Mutating a nanobody against a Maribacter family 9 glycosyltransferase

The target, from a Maribacter glycosyltransferase family 9 protein: MAGNKFLVIQQKMIGDVLNSTLICEHLKIHFPDATVHYVINEHTLPVVEGNPHIDKIILFKKEYKRSKIKFYKFLKDFKQEEYAAVIDVYCKTESNLISYFAKSKTKISYEKWYSKFIYTDLFRYSNSTDSELGLAVENRLLLLSPLIQNLK

The starting binder, a nanobody (VHH): QVQLQESGGGLVQPGGSLRLSCAASGRTFDIEDFSWFRQAPGKEREFVAVALGLTILPFYADSVQGRFTVSRDDAKNTVYLQMNSLKPEDTAVYYCAIELSTGDPSSYDYWGQGTQVTVSS

Modelled complex:
Amino acid sequence: MAGNKFLVIQQKMIGDVLNSTLICEHLKIHFPDATVHYVINEHTLPVVEGNPHIDKIILFKKEYKRSKIKFYKFLKDFKQEEYAAVIDVYCKTESNLISYFAKSKTKISYEKWYSKFIYTDLFRYSNSTDSELGLAVENRLLLLSPLIQNLK
Amino acid sequence: QVQLQESGGGLVQPGGSLRLSCAASGRTFDIEDFSWFRQAPGKEREFVAVALGLTILPFYADSVQGRFTVSRDDAKNTVYLQMNSLKPEDTAVYYCAIELSTGDPSSYDYWGQGTQVTVSS
Repeated sequence: MAGNKFLVIQQKMIGDVLNSTLICEHLKIHFPDATVHYVINEHTLPVVEGNPHIDKIILFKKEYKRSKIKFYKFLKDFKQEEYAAVIDVYCKTESNLISYFAKSKTKISYEKWYSKFIYTDLFRYSNSTDSELGLAVENRLLLLSPLIQNLK
Repeated sequence: QVQLQESGGGLVQPGGSLRLSCAASGRTFDIEDFSWFRQAPGKEREFVAVALGLTILPFYADSVQGRFTVSRDDAKNTVYLQMNSLKPEDTAVYYCAIELSTGDPSSYDYWGQGTQVTVSS
């Protein structure tokens, strides 16, 4: 691998942003030298500020949705880094584009019919209503499978 | 309230062409993706094509690649599906769908009512 830098992307609401720090934590546990960059929406910053498992917080600003020029400039910044892996927890158009621009040989997300062209590793997201709290954790841990070959 | 309305379906002979439209109302969707799905009787709904909001690159299912073309007109809040070289296997109800940024992965937040396409001699 070209270093130990990881990009994690979660652009949903504060609950999902907080829960997805589980991914950042496991990366630090299993790769003690890891550098973790976390992409979040600007308004969710307070829930992760000071988190010891995140080395750099990258803010997606509301203006990027309204200005294609500003969004494109933001996307180009991801070409300046080389990541050992990109873990796209959000899997929406914005994060699909961030993942596309990011320089990495390993790009992980949830299965979405057009995402085959962006990601190297795809997993099925479960929407079961029987156990949402357990499934939320399981869905996030599933994305670590290509990187962490332990457990079970 | 957001509504999606498909139109342009009908009966066509094998080898023929149809152009489907999906008009969105209730808000503007200039950065969201418009997707086409289809469902034949007794089969699961399957992906057909997507017109992405933030890039001009469309994506197609293998079964329609080279025959179908998706496009969008953001000024009219409308997406189109040009279907050429139609085959009996293309017979289905065609649906338009939009995925919001706040939805779960692999979920679609808005669906149209569908338009029937029948390819038959």

The target site combined lysines (K12, K65, K92, K112), which can pair with acidic side chains, with aromatic and aliphatic residues that offer packing surface. Of these, F71, L97 and Y100 lay in helices, Y110 in a strand, and Y90, W113, Y114 and Y125 in loops. Numbering runs sequentially along each chain and follows no antibody scheme. All structures and binding effects were computed, not measured.

Step 1 made S101Q in the binder's CDR3. The starting design had no reliable pose, so the serine's contacts were unknown. Predicted affinity for the target worsened. The mutant could not be placed reliably either, and the starting design remained the current lead.

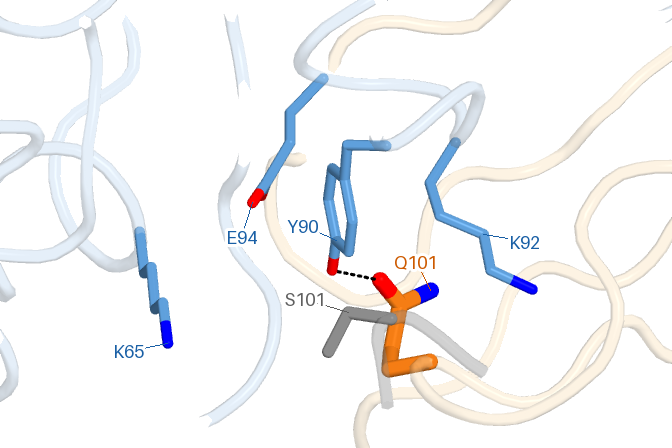
S101Q, with the old side chain in gray, the new one in orange, and target residues K65, Y90, K92 and E94 in blue. In every panel, a dashed line is a polar contact in that particular model; a bond that most other predictions lack is treated as absent in the text.

Step 2 made V50T in CDR2, giving a hydroxyl to a small hydrophobic position whose partners were also unknown. The prediction was that V50T may render the binder less potent at binding the target than the current lead. No dependable pose emerged to explain why, and valine stayed.

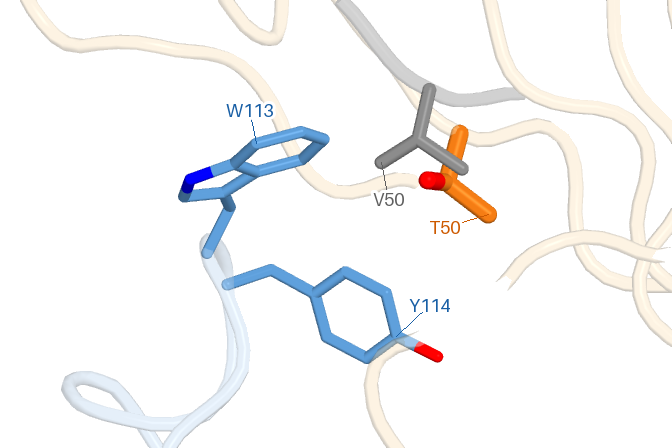
V50T with target residues W113 and Y114.

Step 3 made E99D in CDR3, shortening an acidic side chain that had no assigned contacts. As modelled, E99D likely disfavored complex formation. The pose remained uncertain, but since the charge was unchanged, the glutamate's reach may have mattered.

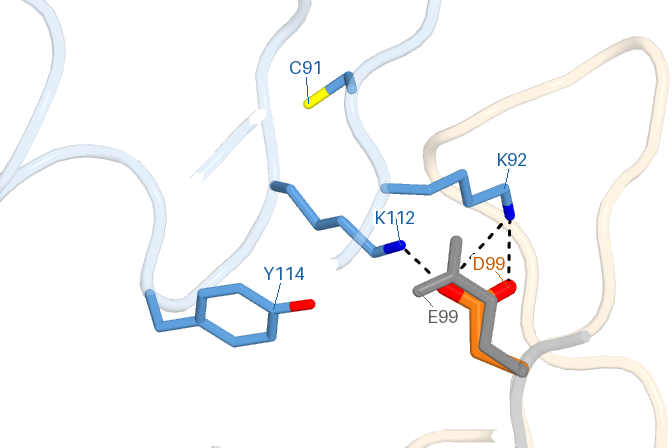
E99D with target residues C91, K92, K112 and Y114.

Step 4 made L54M+T102Y, in CDR2 and CDR3, again with no known contacts for the old residues. Computed affinity worsened, and the pair was dropped. Without a trustworthy pose or separate tests, neither mutation could be blamed.

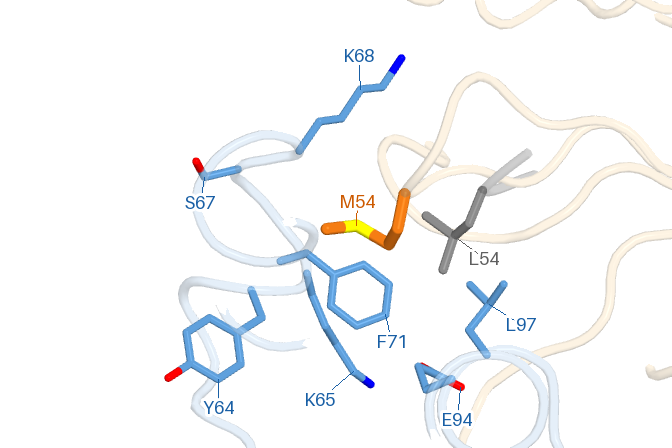
L54M with target residues including K65, K68, F71 and L97.

Step 5 made G53L+L54Y at neighboring CDR2 positions whose contacts were still undefined. Modelling suggested that the pair may make the binder more potent at binding the target than the current lead. A credible pose now appeared, with binder Y54 lying against target K65 and L53 finding no consistent partner. An aromatic ring suits the hydrocarbon stem of a lysine, and replacing glycine may have stiffened the loop, but the two contributions were not separated. Both mutations were carried forward.

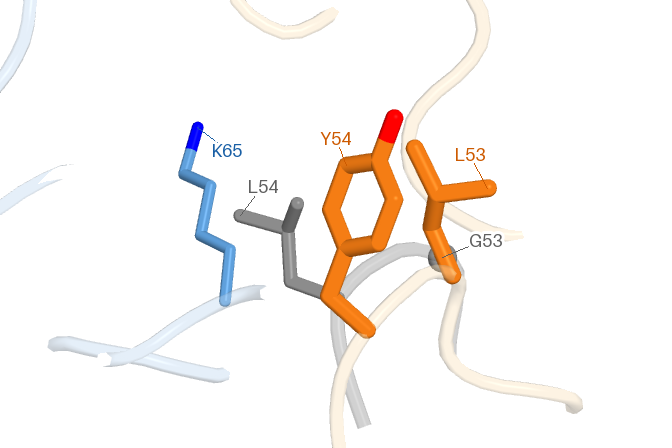
G53L+L54Y with target residue K65, the old binder superimposed on the new pose.

Step 6 made L52Q in CDR2, where the leucine rested against target T93. In the prediction, L52Q likely left complex formation about unaffected. The pose shifted: the glutamine lay against target K92 and hydrogen bonded to T93 and Y114, while binder D33 gained salt bridges to K92 and K112. Binder E32 also escaped the like charge of target E94. Losses, including the D33 hydrogen bond to T93, may have offset these gains. The current lead kept its leucine.

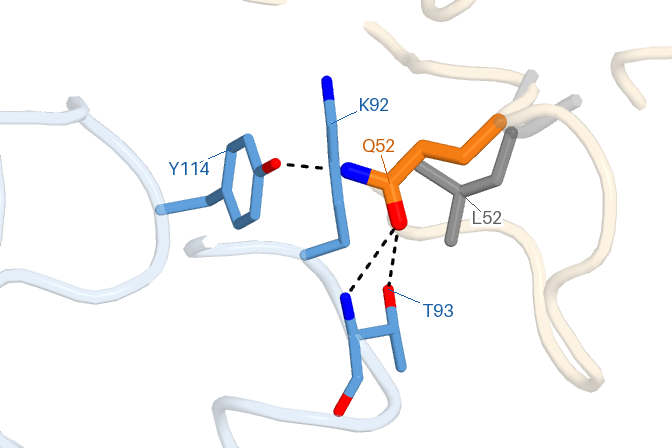
L52Q with target residues K92, T93 and Y114, the old binder superimposed on the new pose.

Step 7 made P105R in CDR3, where the proline sat against target Y110 and Y125. Predicted affinity worsened sharply, and the binder could no longer be placed with confidence. Proline both fits against aromatic rings and restrains a loop, and a long, flexible cation probably did neither well on this lysine-rich surface.

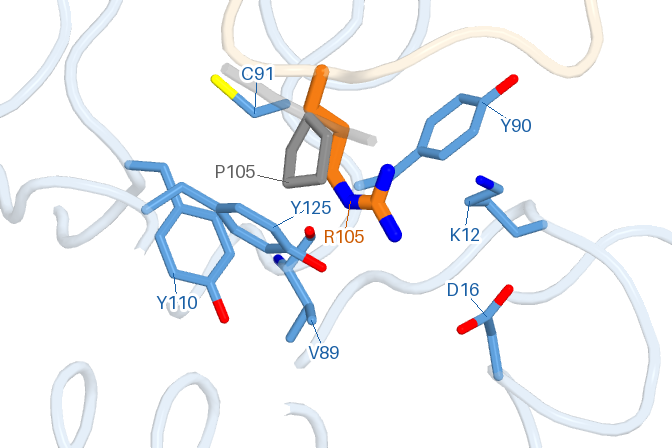
P105R with target residues including K12, Y110 and Y125.

Step 8 made G103S in CDR3, where the glycine backbone hydrogen bonded to target K12 and K92. By the prediction, G103S may render the binder more potent than the current lead. The serine kept the backbone bond to K92 and added one from its hydroxyl, which plausibly held that lysine more firmly. Binder E32 also settled against target K92 and T93, although some CDR2 packing on K68 and F71 was lost. G103S joined the current lead.

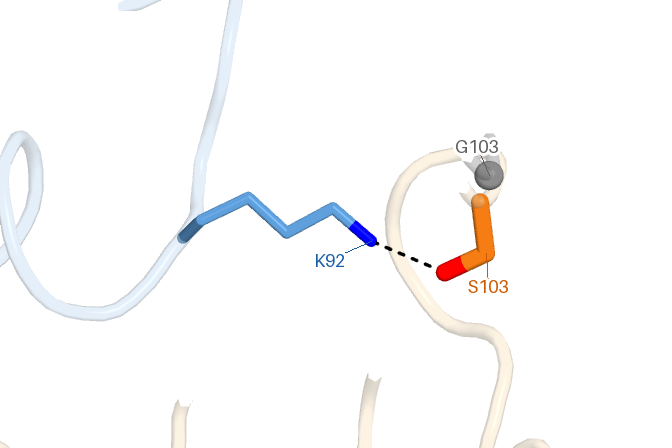
G103S with target residue K92.

Step 9 made P58K in CDR2, at a proline with no lasting target contact. As computed, P58K likely favored complex formation by a wide margin. The lysine had no lasting contact either, but CDR1 engaged differently: E32 gained packing and a hydrogen bond with target Y90, and D33 gained a salt bridge to target K112. Hydrogen bonds from binder E32 to T93 and from binder D104 to K92 disappeared. The benefit was presumably indirect, perhaps because removing proline let the backbone relax. P58K was carried forward.

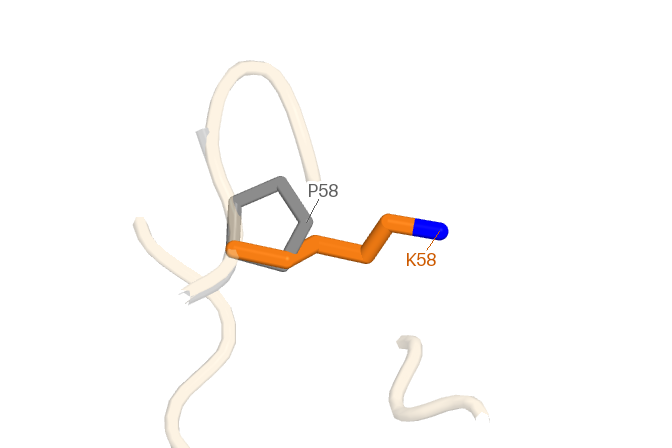
P58K, with no target residue near enough to draw.

Step 10 made L100D+S101L in CDR3. The L100 backbone hydrogen bonded to target K92, and S101 only grazed K12, Y90 and K92. Modelled affinity worsened greatly. D100 kept the backbone bond and L101 formed one to Y90, but binder E32 lost its salt bridge to target K65 and its hold on Y90. That loss may explain the drop, though this step alone could not assign it to either mutation.

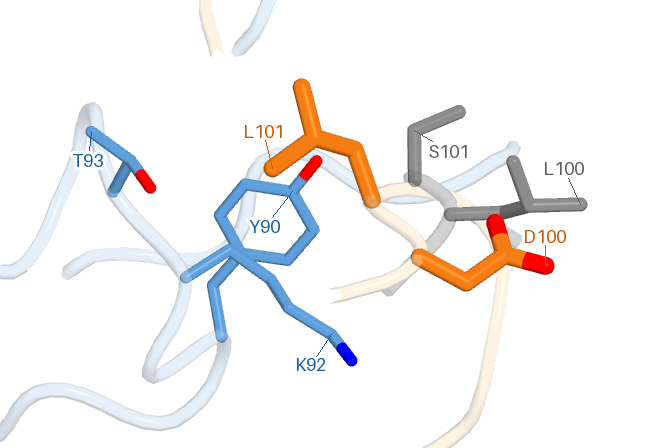
L100D+S101L with target residues Y90, K92 and T93.

Step 11 made L52M+S101L. In the current lead, L52 nestled among target T93, L97 and Y114, while S101 made only glancing contact. The computation indicated that the pair may leave the binder far less potent. Methionine kept the leucine's partners, and L101 merely brushed the target. Elsewhere, binder E32 let go of Y90 and binder T102 lost its backbone bond to K12, so the damage probably lay outside the packing at position 52.

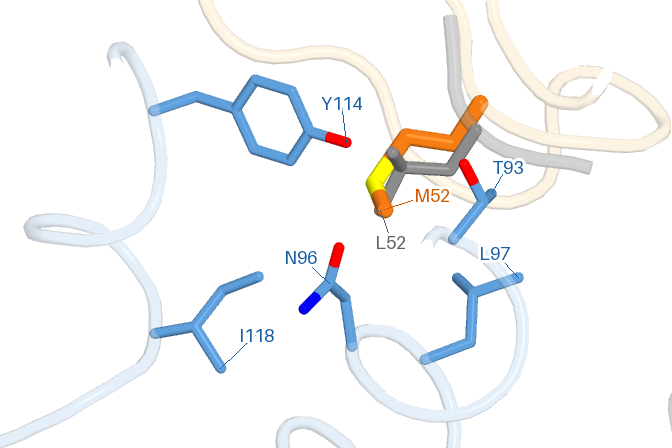
L52M with target residues T93, N96, L97, Y114 and I118.

Step 12 made S101L alone, replacing the serine that skimmed target K12, Y90 and K92. In the model, S101L likely disfavored complex formation strongly. The leucine pressed against Y90, while binder E32 stopped doing so and binder L52 came away from T93. A bulky residue here may crowd a useful neighbor, which would also fit the earlier S101Q result. A new contact can cost more than it brings.

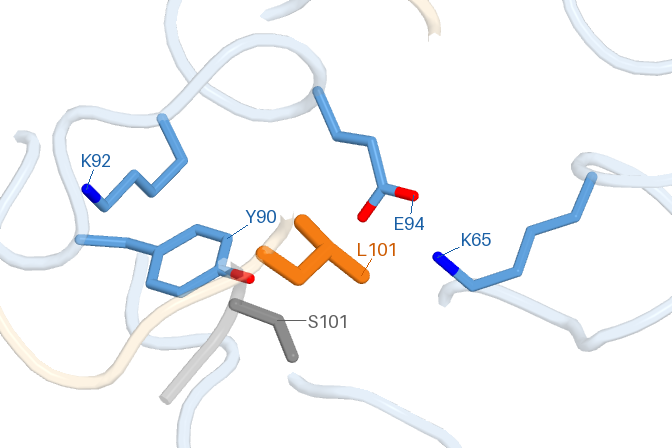
S101L with target residues K65, Y90, K92 and E94.

Step 13 made L52M+L100D, changing the leucine that met target T93, L97 and Y114 and the one whose backbone bonded to K92. Predicted affinity fell steeply. Both new residues preserved those contacts, and binder F59 even gained packing on target Y100. However, binder E32 lost contacts with Y90 and K92, again suggesting a cost paid in CDR1.

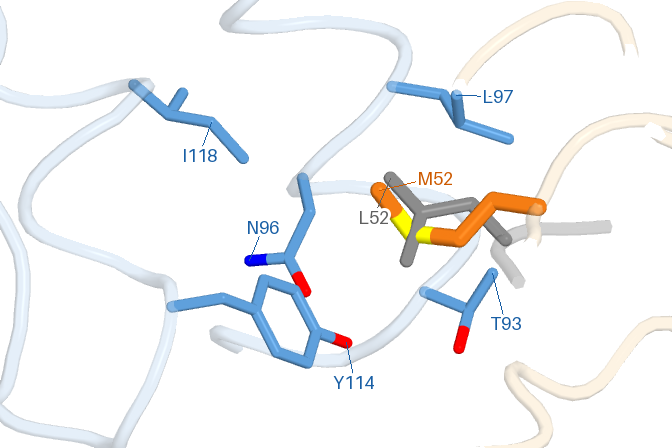
L52M shown beside target residues T93, N96, L97, Y114 and I118.

Step 14 made L100D alone, at a residue whose only steady target contact was its backbone bond to K92. The prediction was that L100D may render the binder much less potent than the current lead. The bond survived, but binder E32 parted from target K65 and Y90, while binder I31 moved onto F71 and E94. The leucine side chain may support the binder's own loops in a way that a charged aspartate cannot. Since L100D and S101L each caused a large predicted loss alone, their pairings with L52M revealed little about methionine.

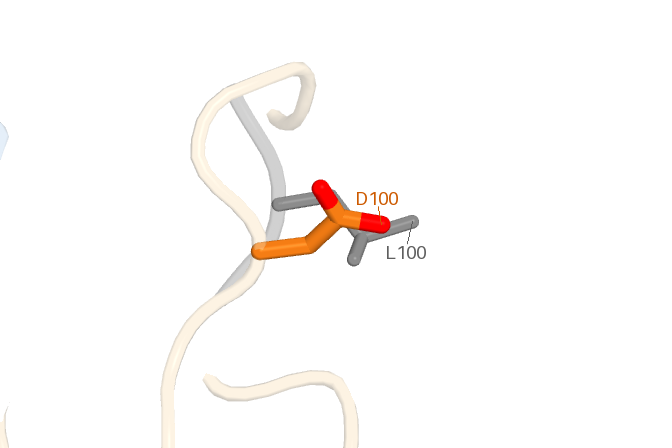
L100D, with no target residue within drawing range.

Step 15 made T55N+L100D. T55, in CDR2, had no persistent target contact, and L100 had its backbone bond to K92. As modelled, the pair likely disfavored complex formation, though less severely than L100D alone. N55 found no regular partner, D100 kept the bond, and binder I31 met target K65 and F71. The release of binder E32 from K65 and Y90 may again account for the loss, but the contacts did not explain why it was milder.

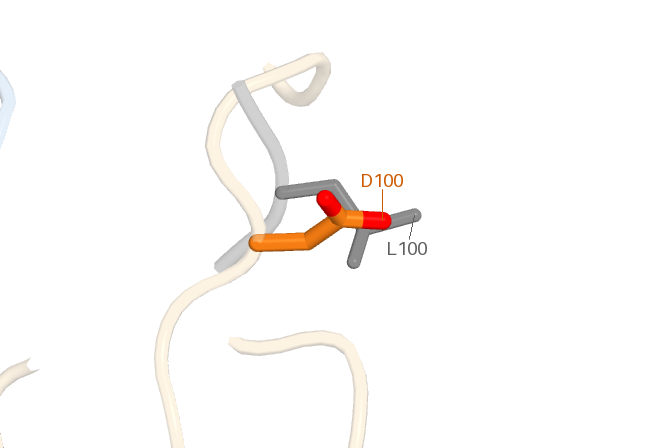
L100D, with no target residue close enough to be shown.

Step 16 made L52F, placing a ring where leucine touched target T93, L97 and Y114. Computed affinity worsened. Phenylalanine retained L97 and Y114 and reached N96 and I118, but left T93. Binder F59 lost its packing on Y114, as did binder E32 on Y90, so the larger side chain may have nudged other residues out of place.

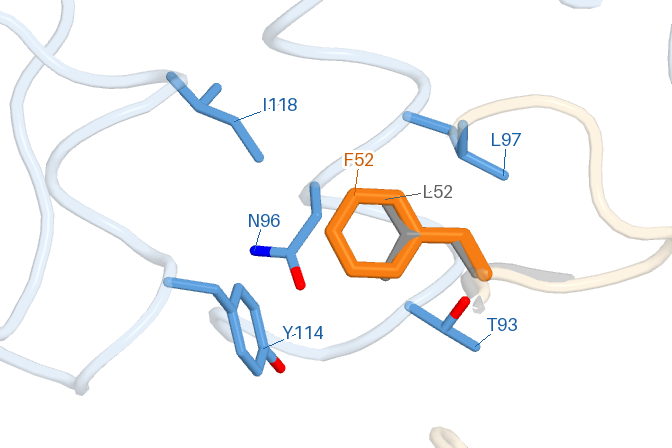
L52F with target residues T93, N96, L97, Y114 and I118.

Step 17 made S101L+S107D in CDR3. S101 lightly touched target K12, Y90 and K92, and S107 had no stable contact. Modelling suggested that the pair may make the binder far less potent than the current lead. L101 only grazed Y90, D107 gained no steady partner, and binder E32 lost K65 and Y90. S101L was probably enough to cause the drop, which left the effect of S107D unresolved.

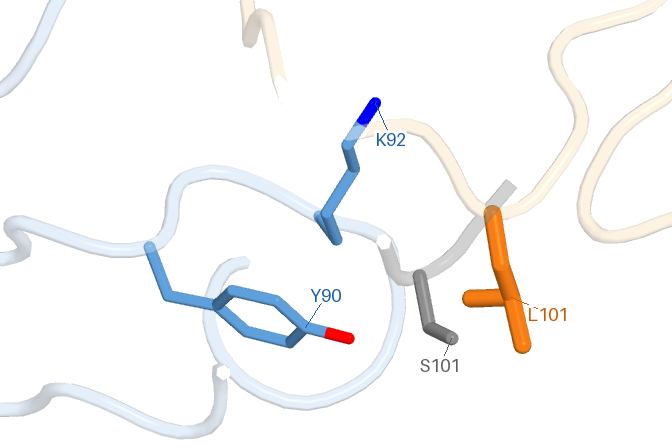
S101L with target residues Y90 and K92.

Step 18 made T55N alone, at the CDR2 threonine that had no consistent target partner. In the prediction, T55N likely disfavored complex formation. Asparagine had no such partner either, yet binder I31 moved against target K65, F71 and E94 as binder E32 released K65 and Y90. The branched threonine may help maintain a loop shape that keeps CDR1 in position.

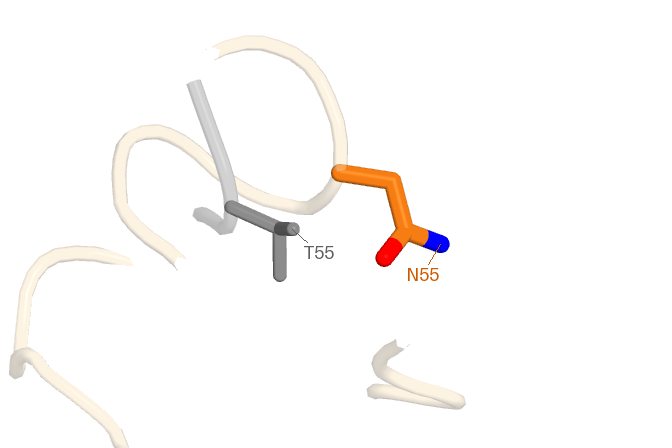
T55N, with no target residue near enough to draw.

The best design overall was the current lead from step 9, carrying G53L+L54Y+P58K+G103S. It was predicted to bind far better than the starting nanobody, with a confidently modelled interface.

Its sequence: QVQLQESGGGLVQPGGSLRLSCAASGRTFDIEDFSWFRQAPGKEREFVAVALLYTILKFYADSVQGRFTVSRDDAKNTVYLQMNSLKPEDTAVYYCAIELSTSDPSSYDYWGQGTQVTVSS

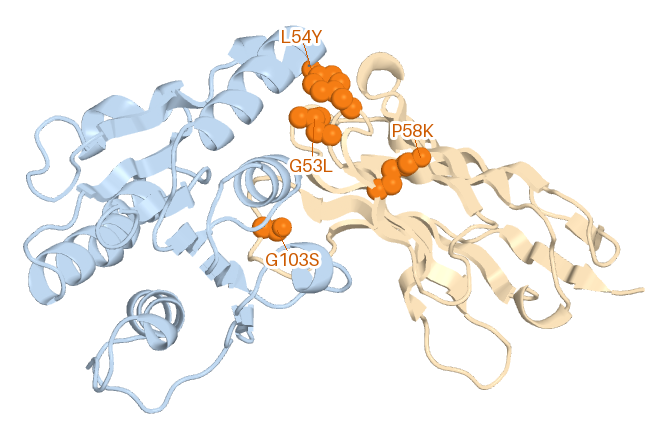
The whole final complex, with the target in pale blue, the binder in pale orange, and the side chains of G53L+L54Y+P58K+G103S as orange spheres.

Taken together, the predictions favored well-placed acidic side chains facing the target's lysines. In the final model, binder E32 paired with K65, D33 with K112, E99 with K92 and K112, and D104 with K12. E32 also lay against target Y90, a contact lost in every variant made from the best design. CDR3 added backbone hydrogen bonds to target K12 and K92, helped by a small hydroxyl side chain at binder position 103.

Around these charges, the predictions favored hydrophobic and aromatic packing. Binder Y54 lay against target K65, S67, K68 and F71 and hydrogen bonded to the backbone from Y64 to S67. Binder L52, L53, I56 and L57 covered the helical surface around F71 and L97, while F37, F47, V50, F59 and Y108 gathered around target W113 and Y114. Binder P105 fitted against Y110 and Y125. Position 52 accepted glutamine in an earlier lead but did worse with phenylalanine.

The predictions argued against bulk at binder position 101, arginine at 105 and aspartate at 100, and, without structural support, against aspartate at 99 and threonine at 50. They also preferred lysine to proline at 58 and threonine to asparagine at 55, so residues with no steady target contact deserved as much care as those at the interface.